The target was a DUF2190 family protein from Pseudomonadaceae, possibly a single domain of it, and the binder was a 122-residue nanobody. All structures and binding effects described here were computed, not measured in a laboratory.

Target sequence: MSAQASKTREGEVLPIVSPGASRGKSALIQGTAFTSDVIQGEALYIFCQSLIHLAEGNTVSDTDAPIDARGGCYLNANRGRQVSVKLLAGEEPATVWIHEVR

Starting design: QVQLQESGGGLVQAGGSLRLSCAAAGRLSSNALIGWFRQAPGKEREFVGTMALRDGKTYYADSVKGRFIISRDNAKNTVYLQMNSLKPEDTAVYYCAAIGIDRRRGELYIYWGQGTQVTVSS

Backbone model:
Amino acid sequence: MSAQASKTREGEVLPIVSPGASRGKSALIQGTAFTSDVIQGEALYIFCQSLIHLAEGNTVSDTDAPIDARGGCYLNANRGRQVSVKLLAGEEPATVWIHEVR
Amino acid sequence: QVQLQESGGGLVQAGGSLRLSCAAAGRLSSNALIGWFRQAPGKEREFVGTMALRDGKTYYADSVKGRFIISRDNAKNTVYLQMNSLKPEDTAVYYCAAIGIDRRRGELYIYWGQGTQVTVSS
């Protein structure tokens, strides 16, 4: 029972590990930035249905690299740091999901 | 590896138009963006606009919205920046960049072109 209960649809992405700790979830709107929780691992999974600017640290601006995470993406991350995101100008509001990969 | 070559810069009078080209050689991931940036003397590099290669959707900085248009040709190896209603404050070195995430390693990459000078005289 417990072995069967640990097998969820979320686990289909990572067959032998936990689904990865959330480091942030935010409903982004134009003009707002979101900063993740402090990273405790070495890689993140990021998904957002709109394009976002992304920067390491607790600030992000329109000069930071835009990324296309609409299919989800994996990024190397530095333990003890954070990442910040905001929508590209003109993007529709969208939720961003930031998880560790373990 | 991706190599980028800008062309089309030059001197133009205020109110005029200029079209920059960004030719890409090499393999780009499906989630790559081709971005345009500019840097005026003594200032930080500033985002101008970008095109997502997945679906051709475009985005522009507020300072150029309505005046600049990003497009790409049928060959999909060249992205253009059409600059209309140019102003002296548009004077800068313009760079294209390929921005993406390496599918194998999950690493953000940015490949820069060498830049092309745009000078707008009054």
């Amino acid at each position: 029972m417990s072995a069967q209960a640990s097998k969820t649809r979320e686990g289909e992405v990572l067959p032998i590990v936990s689904p990865g700790a959330s480091r942030g979830k935010s409903a982004l709107i134009q003009g707002t930035a979101f900063t993740s929780d402090v990273i405790q691992g070495e890689a993140l999974y990021i998904f957002c249905q709109s394009l976002i600017h992304l920067a390491e640290g607790n600030t992000v601006s329109d000069t930071d690299a835009p990324i296309d995470a609409r299919g989800g993406c994996y990024l190397n991350a530095n333990r003890g740091r954070q990442v910040s995101v905001k929508l590209l100008a003109g993007e529709e509001p969208a939720t961003v999901w930031i998880h560790e990969v373990r | 590896q991706v190599q980028l070559q800008e062309s089309g810069g030059g001197l133009v009078q205020a109110g005029g138009s200029l079209r920059l080209s960004c030719a890409a050689a090499g393999r780009l991931s499906s989630n790559a963006l081709i971005g345009w940036f500019r840097q005026a003397p003594g200032k930080e590099r500033e985002f101008v606009g970008t095109m997502a290669l997945r679906d051709g959707k475009t985005y522009y900085a507020d300072s150029v919205k309505g005046r600049f248009i990003i497009s790409r040709d049928n060959a999909k190896n060249t992205v253009y920046l059409q600059m209309n209603s140019l102003k002296p404050e548009d004077t800068a070195v313009y760079y294209c960049a390929a921005i993406g995430i390496d599918r194998r390693r999950g690493e953000l990459y940015i490949y820069w072109g060498q830049g092309t000078q745009v000078t707008v005289s009054s």

Residues are numbered sequentially along each chain, not by an antibody scheme. At the start, CDR1 lay against a target loop, with N31 on its D68 and L33 on its P66 and I67. In CDR2, D55 and K57 formed salt bridges with the target's R70 and E91, R54 sat near the like-charged R70, and Y59 rested on the target's L51, L88 and E91. In CDR3, I99, I101 and L108 covered the target's A65, P66, C73 and L75, while G106 made a backbone hydrogen bond to its strand residue N76.

## Variant 1: L33F, D55T

L33F with D55T was predicted to weaken binding. Phenylalanine enlarged the side chain facing the target's P66 and I67, and threonine removed the charge that paired with its R70. Either could have hurt, but the variant could not be docked reliably, and it was dropped.

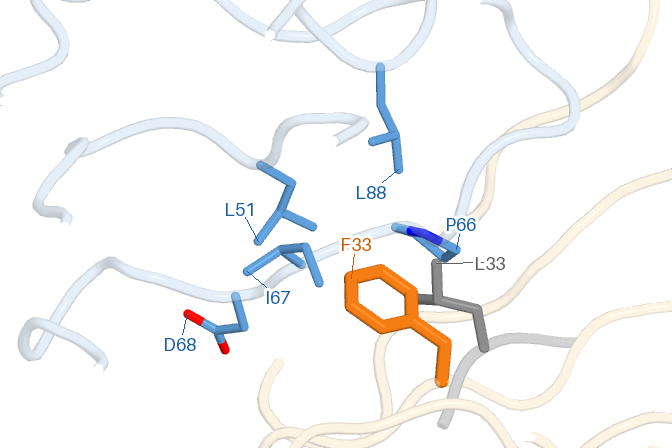
L33F near the target's P66, I67 and D68, with the old side chain gray, the new one orange and target residues blue. These views use one predicted model apiece and draw its polar contacts as dashes; the description keeps to bonds found in a majority of the models.

## Variant 2: L33K, G106Y, L108Y

The computed effect of L33K, G106Y and L108Y was reduced target engagement. Lysine put a charge where leucine had met the target's nonpolar P66 and I67, and the tyrosines added bulk to CDR3 near its N76 and A65. With no trustworthy pose, the three could not be separated, and none was kept.

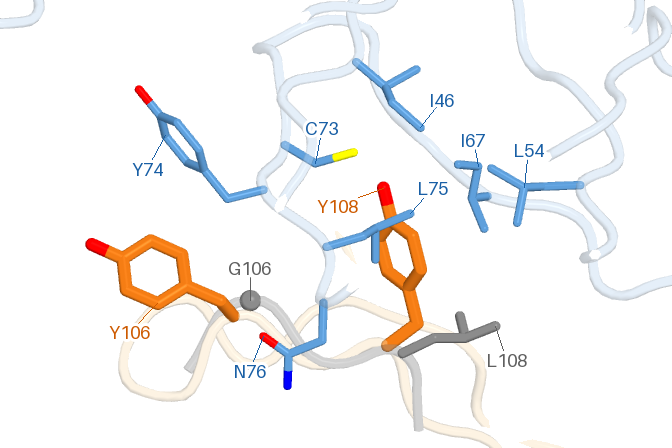
G106Y and L108Y laid onto the earlier pose, near the target's I67, L75 and N76.

## Variant 3: I99T, I101Y

Relative to the best design so far, I99T with I101Y made a poorer predicted binder. These CDR3 isoleucines had covered the target's P66, C73 and L75. A smaller, polar threonine and a bulky tyrosine may have suited that greasy surface less well, though the variant's placement was too uncertain to tell.

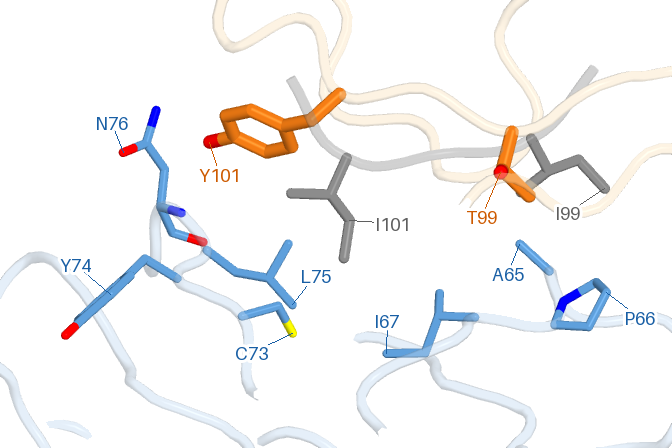
I99T and I101Y laid onto the earlier pose, near the target's P66, C73 and L75.

## Variant 4: A52H, Y59M, I110V

A52H, Y59M and I110V were predicted to leave the nanobody less able to bind. Methionine removed the ring lying on the target's L51, L88 and E91, while the binder's A52 and I110 had only grazed the target. No dependable pose emerged to explain the loss, and the starting design stayed in place.

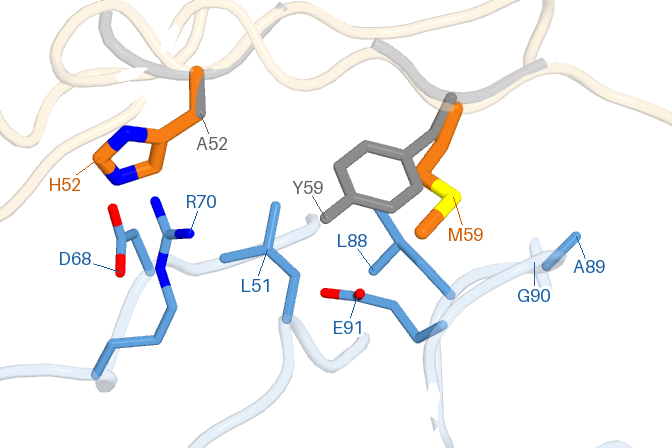
Y59M and A52H laid onto the earlier pose, near the target's L51, R70, L88 and E91.

## Variant 5: G106W

The G106W variant was expected to gain a great deal of affinity. Glycine had offered only its backbone hydrogen bond to the target's N76. Tryptophan kept that bond and, as the pose shifted, settled against the target's A43, Y74, L75 and V101. Burying a broad ring on this largely hydrophobic patch probably drove the gain. This became the best design so far.

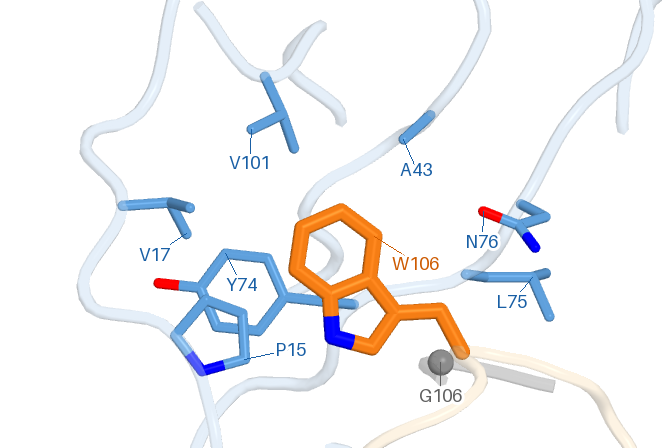
G106W near the target's A43, Y74, L75 and N76, with the old binder laid onto the new pose.

## Variant 6: L108W, I110L

L108W with I110L weakened predicted binding. Tryptophan pressed on the target's L54, A65, I67 and L75, where leucine had made only light contact, and position 110 lost its faint touch on the target's A65. The pose moved, bringing the binder's R27 onto the target's E10 and its R54 against the target's R70. That meeting of like charges may have cost something, but added packing alone did not make a better design.

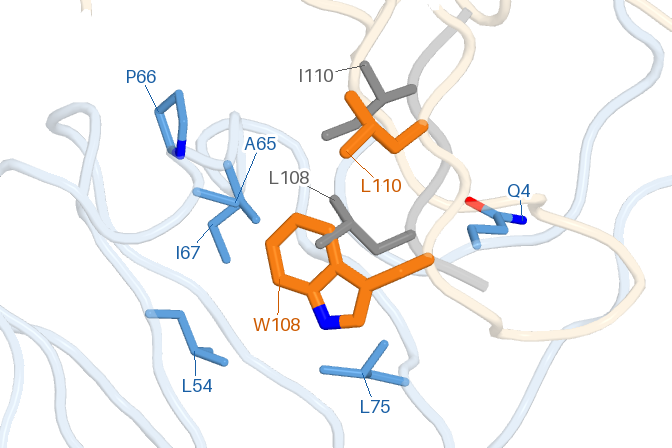
L108W and I110L near the target's L54, A65, I67 and L75.

## Variant 7: K57R, I99P

With K57R and I99P, computed target engagement fell sharply. Arginine preserved the charge that had paired with the target's E91, whereas proline constrained the CDR3 backbone where isoleucine had met the target's P66. Proline seemed the likelier cause, but neither mutation was tested alone and the pose was unresolved.

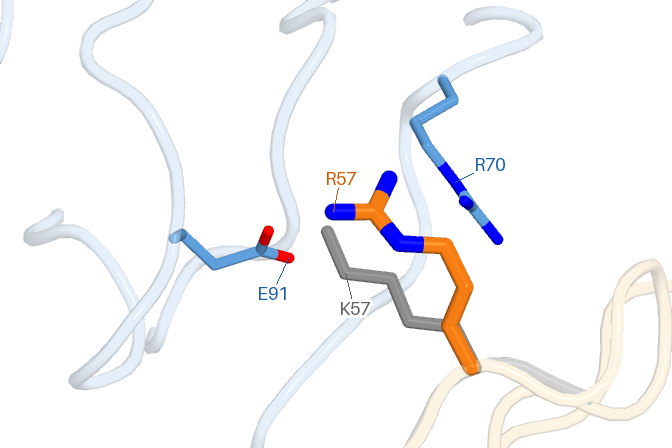
K57R laid onto the earlier pose, near the target's R70 and E91.

## Variant 8: S29W, I110H

S29W with I110H gave a predicted binder roughly equivalent to the best design so far. In CDR1, tryptophan reached the target's T8 where serine had no lasting contact, and histidine brushed the target's A65 as isoleucine had. These peripheral contacts apparently mattered little, and neither mutation was kept.

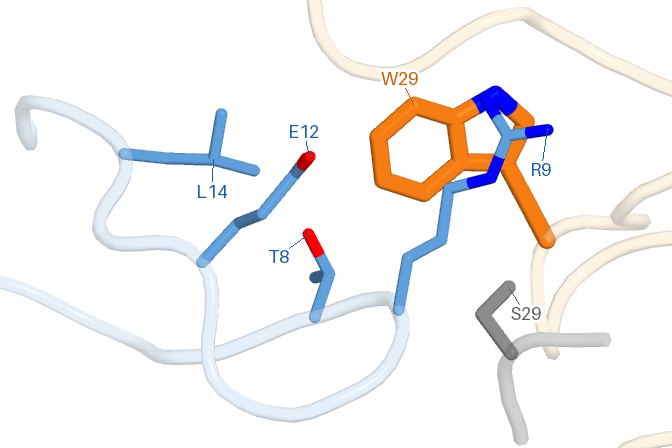
S29W near the target's T8, R9 and E12.

## Variant 9: S29P, A52P

S29P and A52P were predicted to leave the nanobody better able to bind. Position 29 still made no regular contact, but P52 in CDR2 rested on the target's L51, which alanine had only skimmed. The pose shifted, and the binder's K57 lost its salt bridge to the target's E91. Stiffer loops or the new nonpolar contact may have outweighed that loss. Both prolines were carried forward.

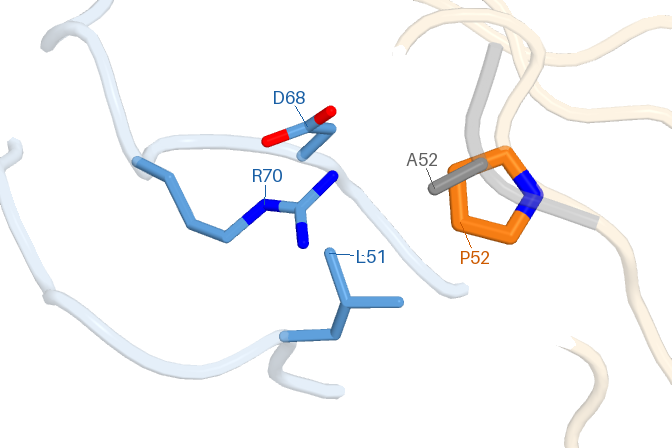
A52P near the target's L51, D68 and R70.

## Variant 10: D55Y, Y59W, I101H

The D55Y, Y59W and I101H variant was expected to lose much of its affinity. It removed the salt bridge to the target's R70, enlarged the ring beside its E91, and placed a polar histidine where isoleucine had covered its I67, C73 and L75. No credible pose was found, so the blame could not be apportioned.

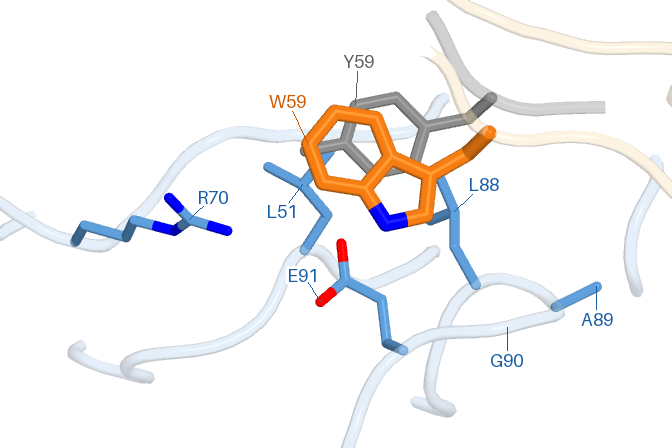
Y59W near the target's L51, L88 and E91.

## Variant 11: P52Y, R54K, L108R

P52Y, R54K and L108R together weakened modelled binding. Y52 traded contact with the target's L51 for its D68 and R70, hydrogen bonding to D68, while K54 lost arginine's salt bridge to that aspartate. R108 left the target's A65 for its I67 and L54 backbone. The binder's D55 also lost its salt bridge, and its L33 and I101 lost some packing. The new bonds apparently did not repay these losses.

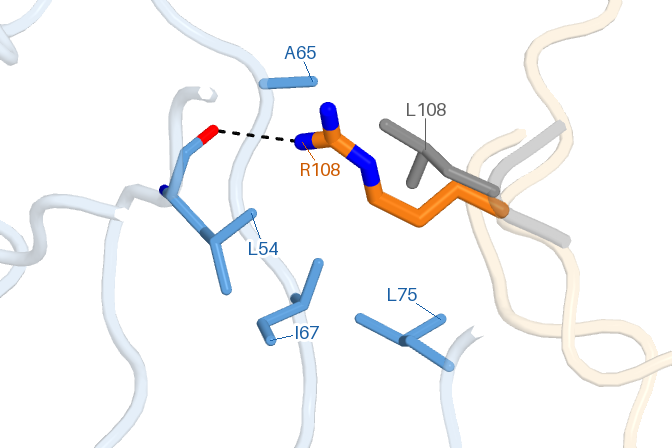
L108R near the target's L54, A65, I67 and L75.

## Variant 12: Y59W

On its own, Y59W reduced predicted target engagement. Like tyrosine, tryptophan lay on the target's L51, L88 and E91 and hydrogen bonded to E91. The contacts therefore did not explain the decline, although the larger ring may have fitted less comfortably. Tyrosine was retained.

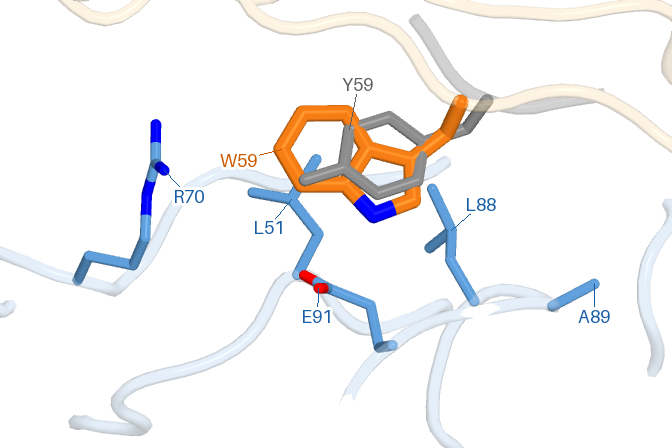
Y59W near the target's L51, R70, L88 and E91.

## Variant 13: L53V, G100W

Compared with the best design so far, L53V with G100W made a better predicted binder. Neither position, in CDR2 and CDR3 respectively, held a stable target contact before or after. Elsewhere, the binder's L33, framework F37 and R54 gained contact with the target's L51, P66 and R70, respectively. The benefit was probably indirect, perhaps through loop shape, and both mutations were kept.

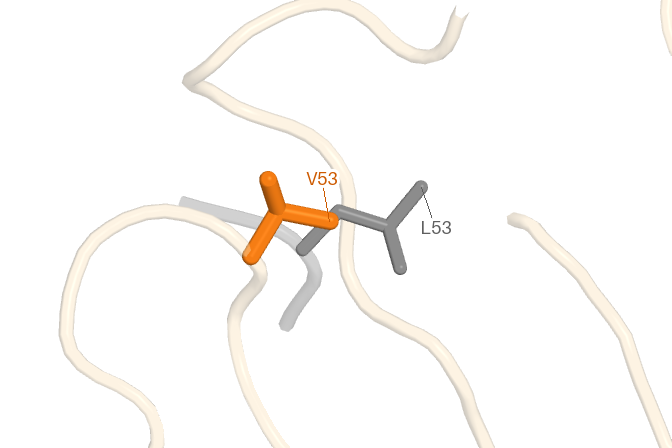
L53V, with no target residue near enough to be drawn.

## Variant 14: R103S, R105S, L108S

R103S, R105S and L108S were predicted to leave the nanobody far less able to bind. S105 kept the backbone hydrogen bond to the target's N76, but position 103 lost a glancing contact with its S6, and S108 no longer covered its A65. The binder's I101 also came off the target's C73, and its R54 off the target's R70. Three small polar side chains may have left CDR3 poorly packed and supported.

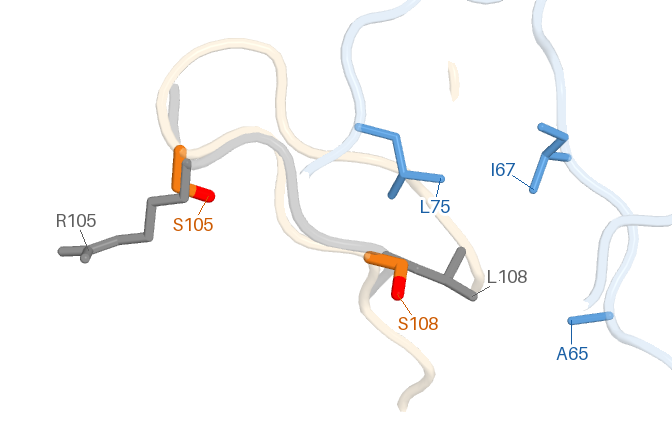
R105S and L108S near the target's A65, I67 and L75.

## Variant 15: T50D

The T50D variant was expected to suffer a large loss of affinity. This CDR2 threonine had sat just within reach of the target's L51 and L88. The variant could not be placed with confidence, but burying a carboxylate beside two leucines would plausibly have been costly.

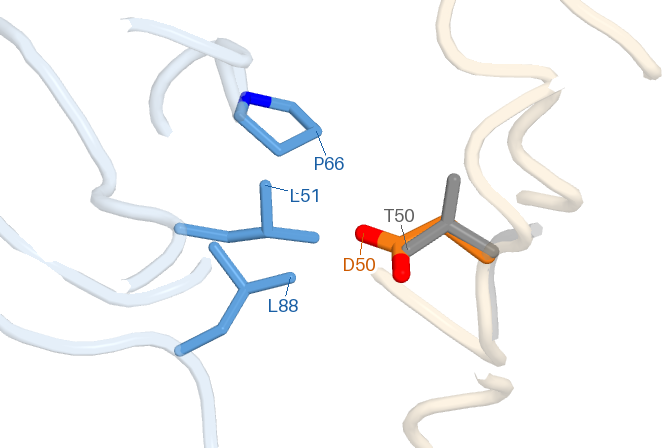
T50D laid onto the earlier pose, near the target's L51, P66 and L88.

## Variant 16: I34V, Y59R, Y109L

I34V, Y59R and Y109L together improved predicted binding. Positions 34 and 109 stayed off the target. R59 kept contact with the target's L51, gave up its L88, and replaced tyrosine's hydrogen bond to its E91 with a salt bridge, despite lying near its R70. The binder's framework E44 gained a hydrogen bond to the target's T63, while E107 lost one to its N76 and R54 eased off its R70. The salt bridge was a plausible contributor but was not isolated. All three mutations were carried forward.

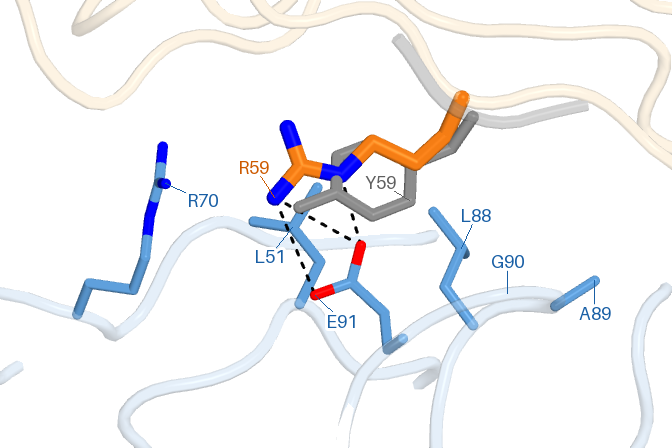
Y59R near the target's L51, R70, L88 and E91.

## Variant 17: W106G

Reverting with W106G lowered computed target engagement. The backbone hydrogen bond to the target's N76 survived, but packing on its A43, Y74 and L75 vanished. This supported the inference that the ring itself had supplied the earlier gain, and tryptophan stayed.

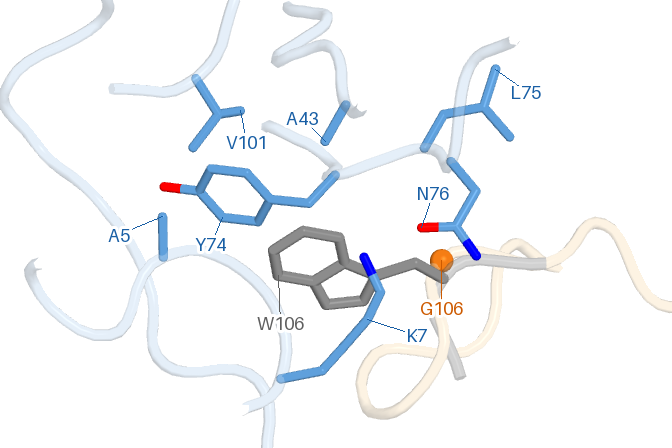
W106G near the target's A43, Y74, L75 and N76.

## Variant 18: D55P

D55P made a poorer predicted binder than the best design so far. The salt bridge to the target's R70 dwindled to a faint touch, and renewed contact between the binder's W106 and the target's V101 did not compensate. The lost charge probably mattered, though proline may also have strained CDR2.

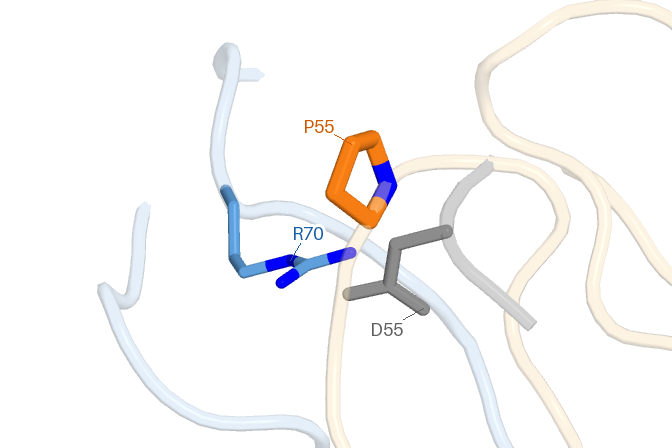
D55P beside the target's R70.

## Variant 19: R105K

R105K was predicted to leave the nanobody about as able to bind as before. Lysine kept both the positive charge and the hydrogen bond to the target's N76, which came from the binder's backbone and so needed no particular side chain. Arginine was retained.

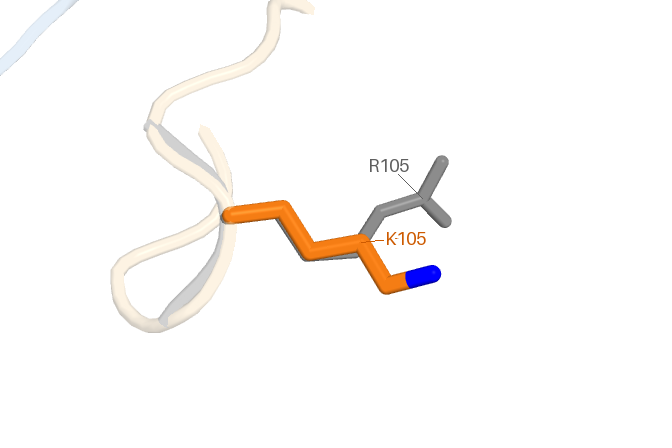
R105K, with no target residue near enough to be drawn.

## The final design

Variant 16 was the best overall, with a confidently modelled interface and far better predicted binding than the start. It carried S29P, I34V, A52P, L53V, Y59R, G100W, G106W and Y109L.

Final sequence: QVQLQESGGGLVQAGGSLRLSCAAAGRLPSNALVGWFRQAPGKEREFVGTMPVRDGKTRYADSVKGRFIISRDNAKNTVYLQMNSLKPEDTAVYYCAAIWIDRRRWELLIYWGQGTQVTVSS

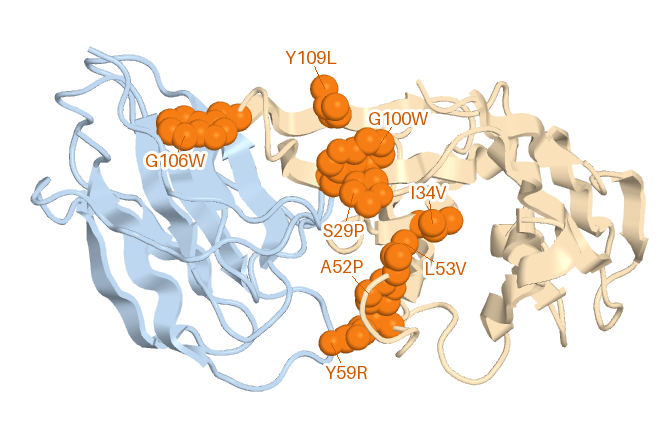
The final complex, with the target pale blue, the binder pale orange and side chains that differ from the start as orange spheres.

## What the target wanted

The predictions most clearly favored tryptophan at binder position 106, covering the target's A43, Y74 and L75 beside a backbone hydrogen bond to its N76. They also favored keeping the binder's aliphatic L33, I99, I101 and L108 over the hydrophobic surface around the target's A65, P66, I67, C73 and L75, although these were only ever changed in combination. The binder's framework F37 and F47 extended this packing to the target's P66 and L88.

On the charged side, the favored design paired its D55 with the target's R70, its R54 with D68 and its R59 with E91, and only the first of these pairs was probed by a single mutation. Binder position 105 accepted either arginine or lysine. The predictions argued against aspartate at binder position 50, proline at 55, tryptophan at 59, glycine at 106 and replacing several CDR3 side chains with serine. Extra contacts did not guarantee a better prediction, and mutations that never touched the target sometimes accompanied one.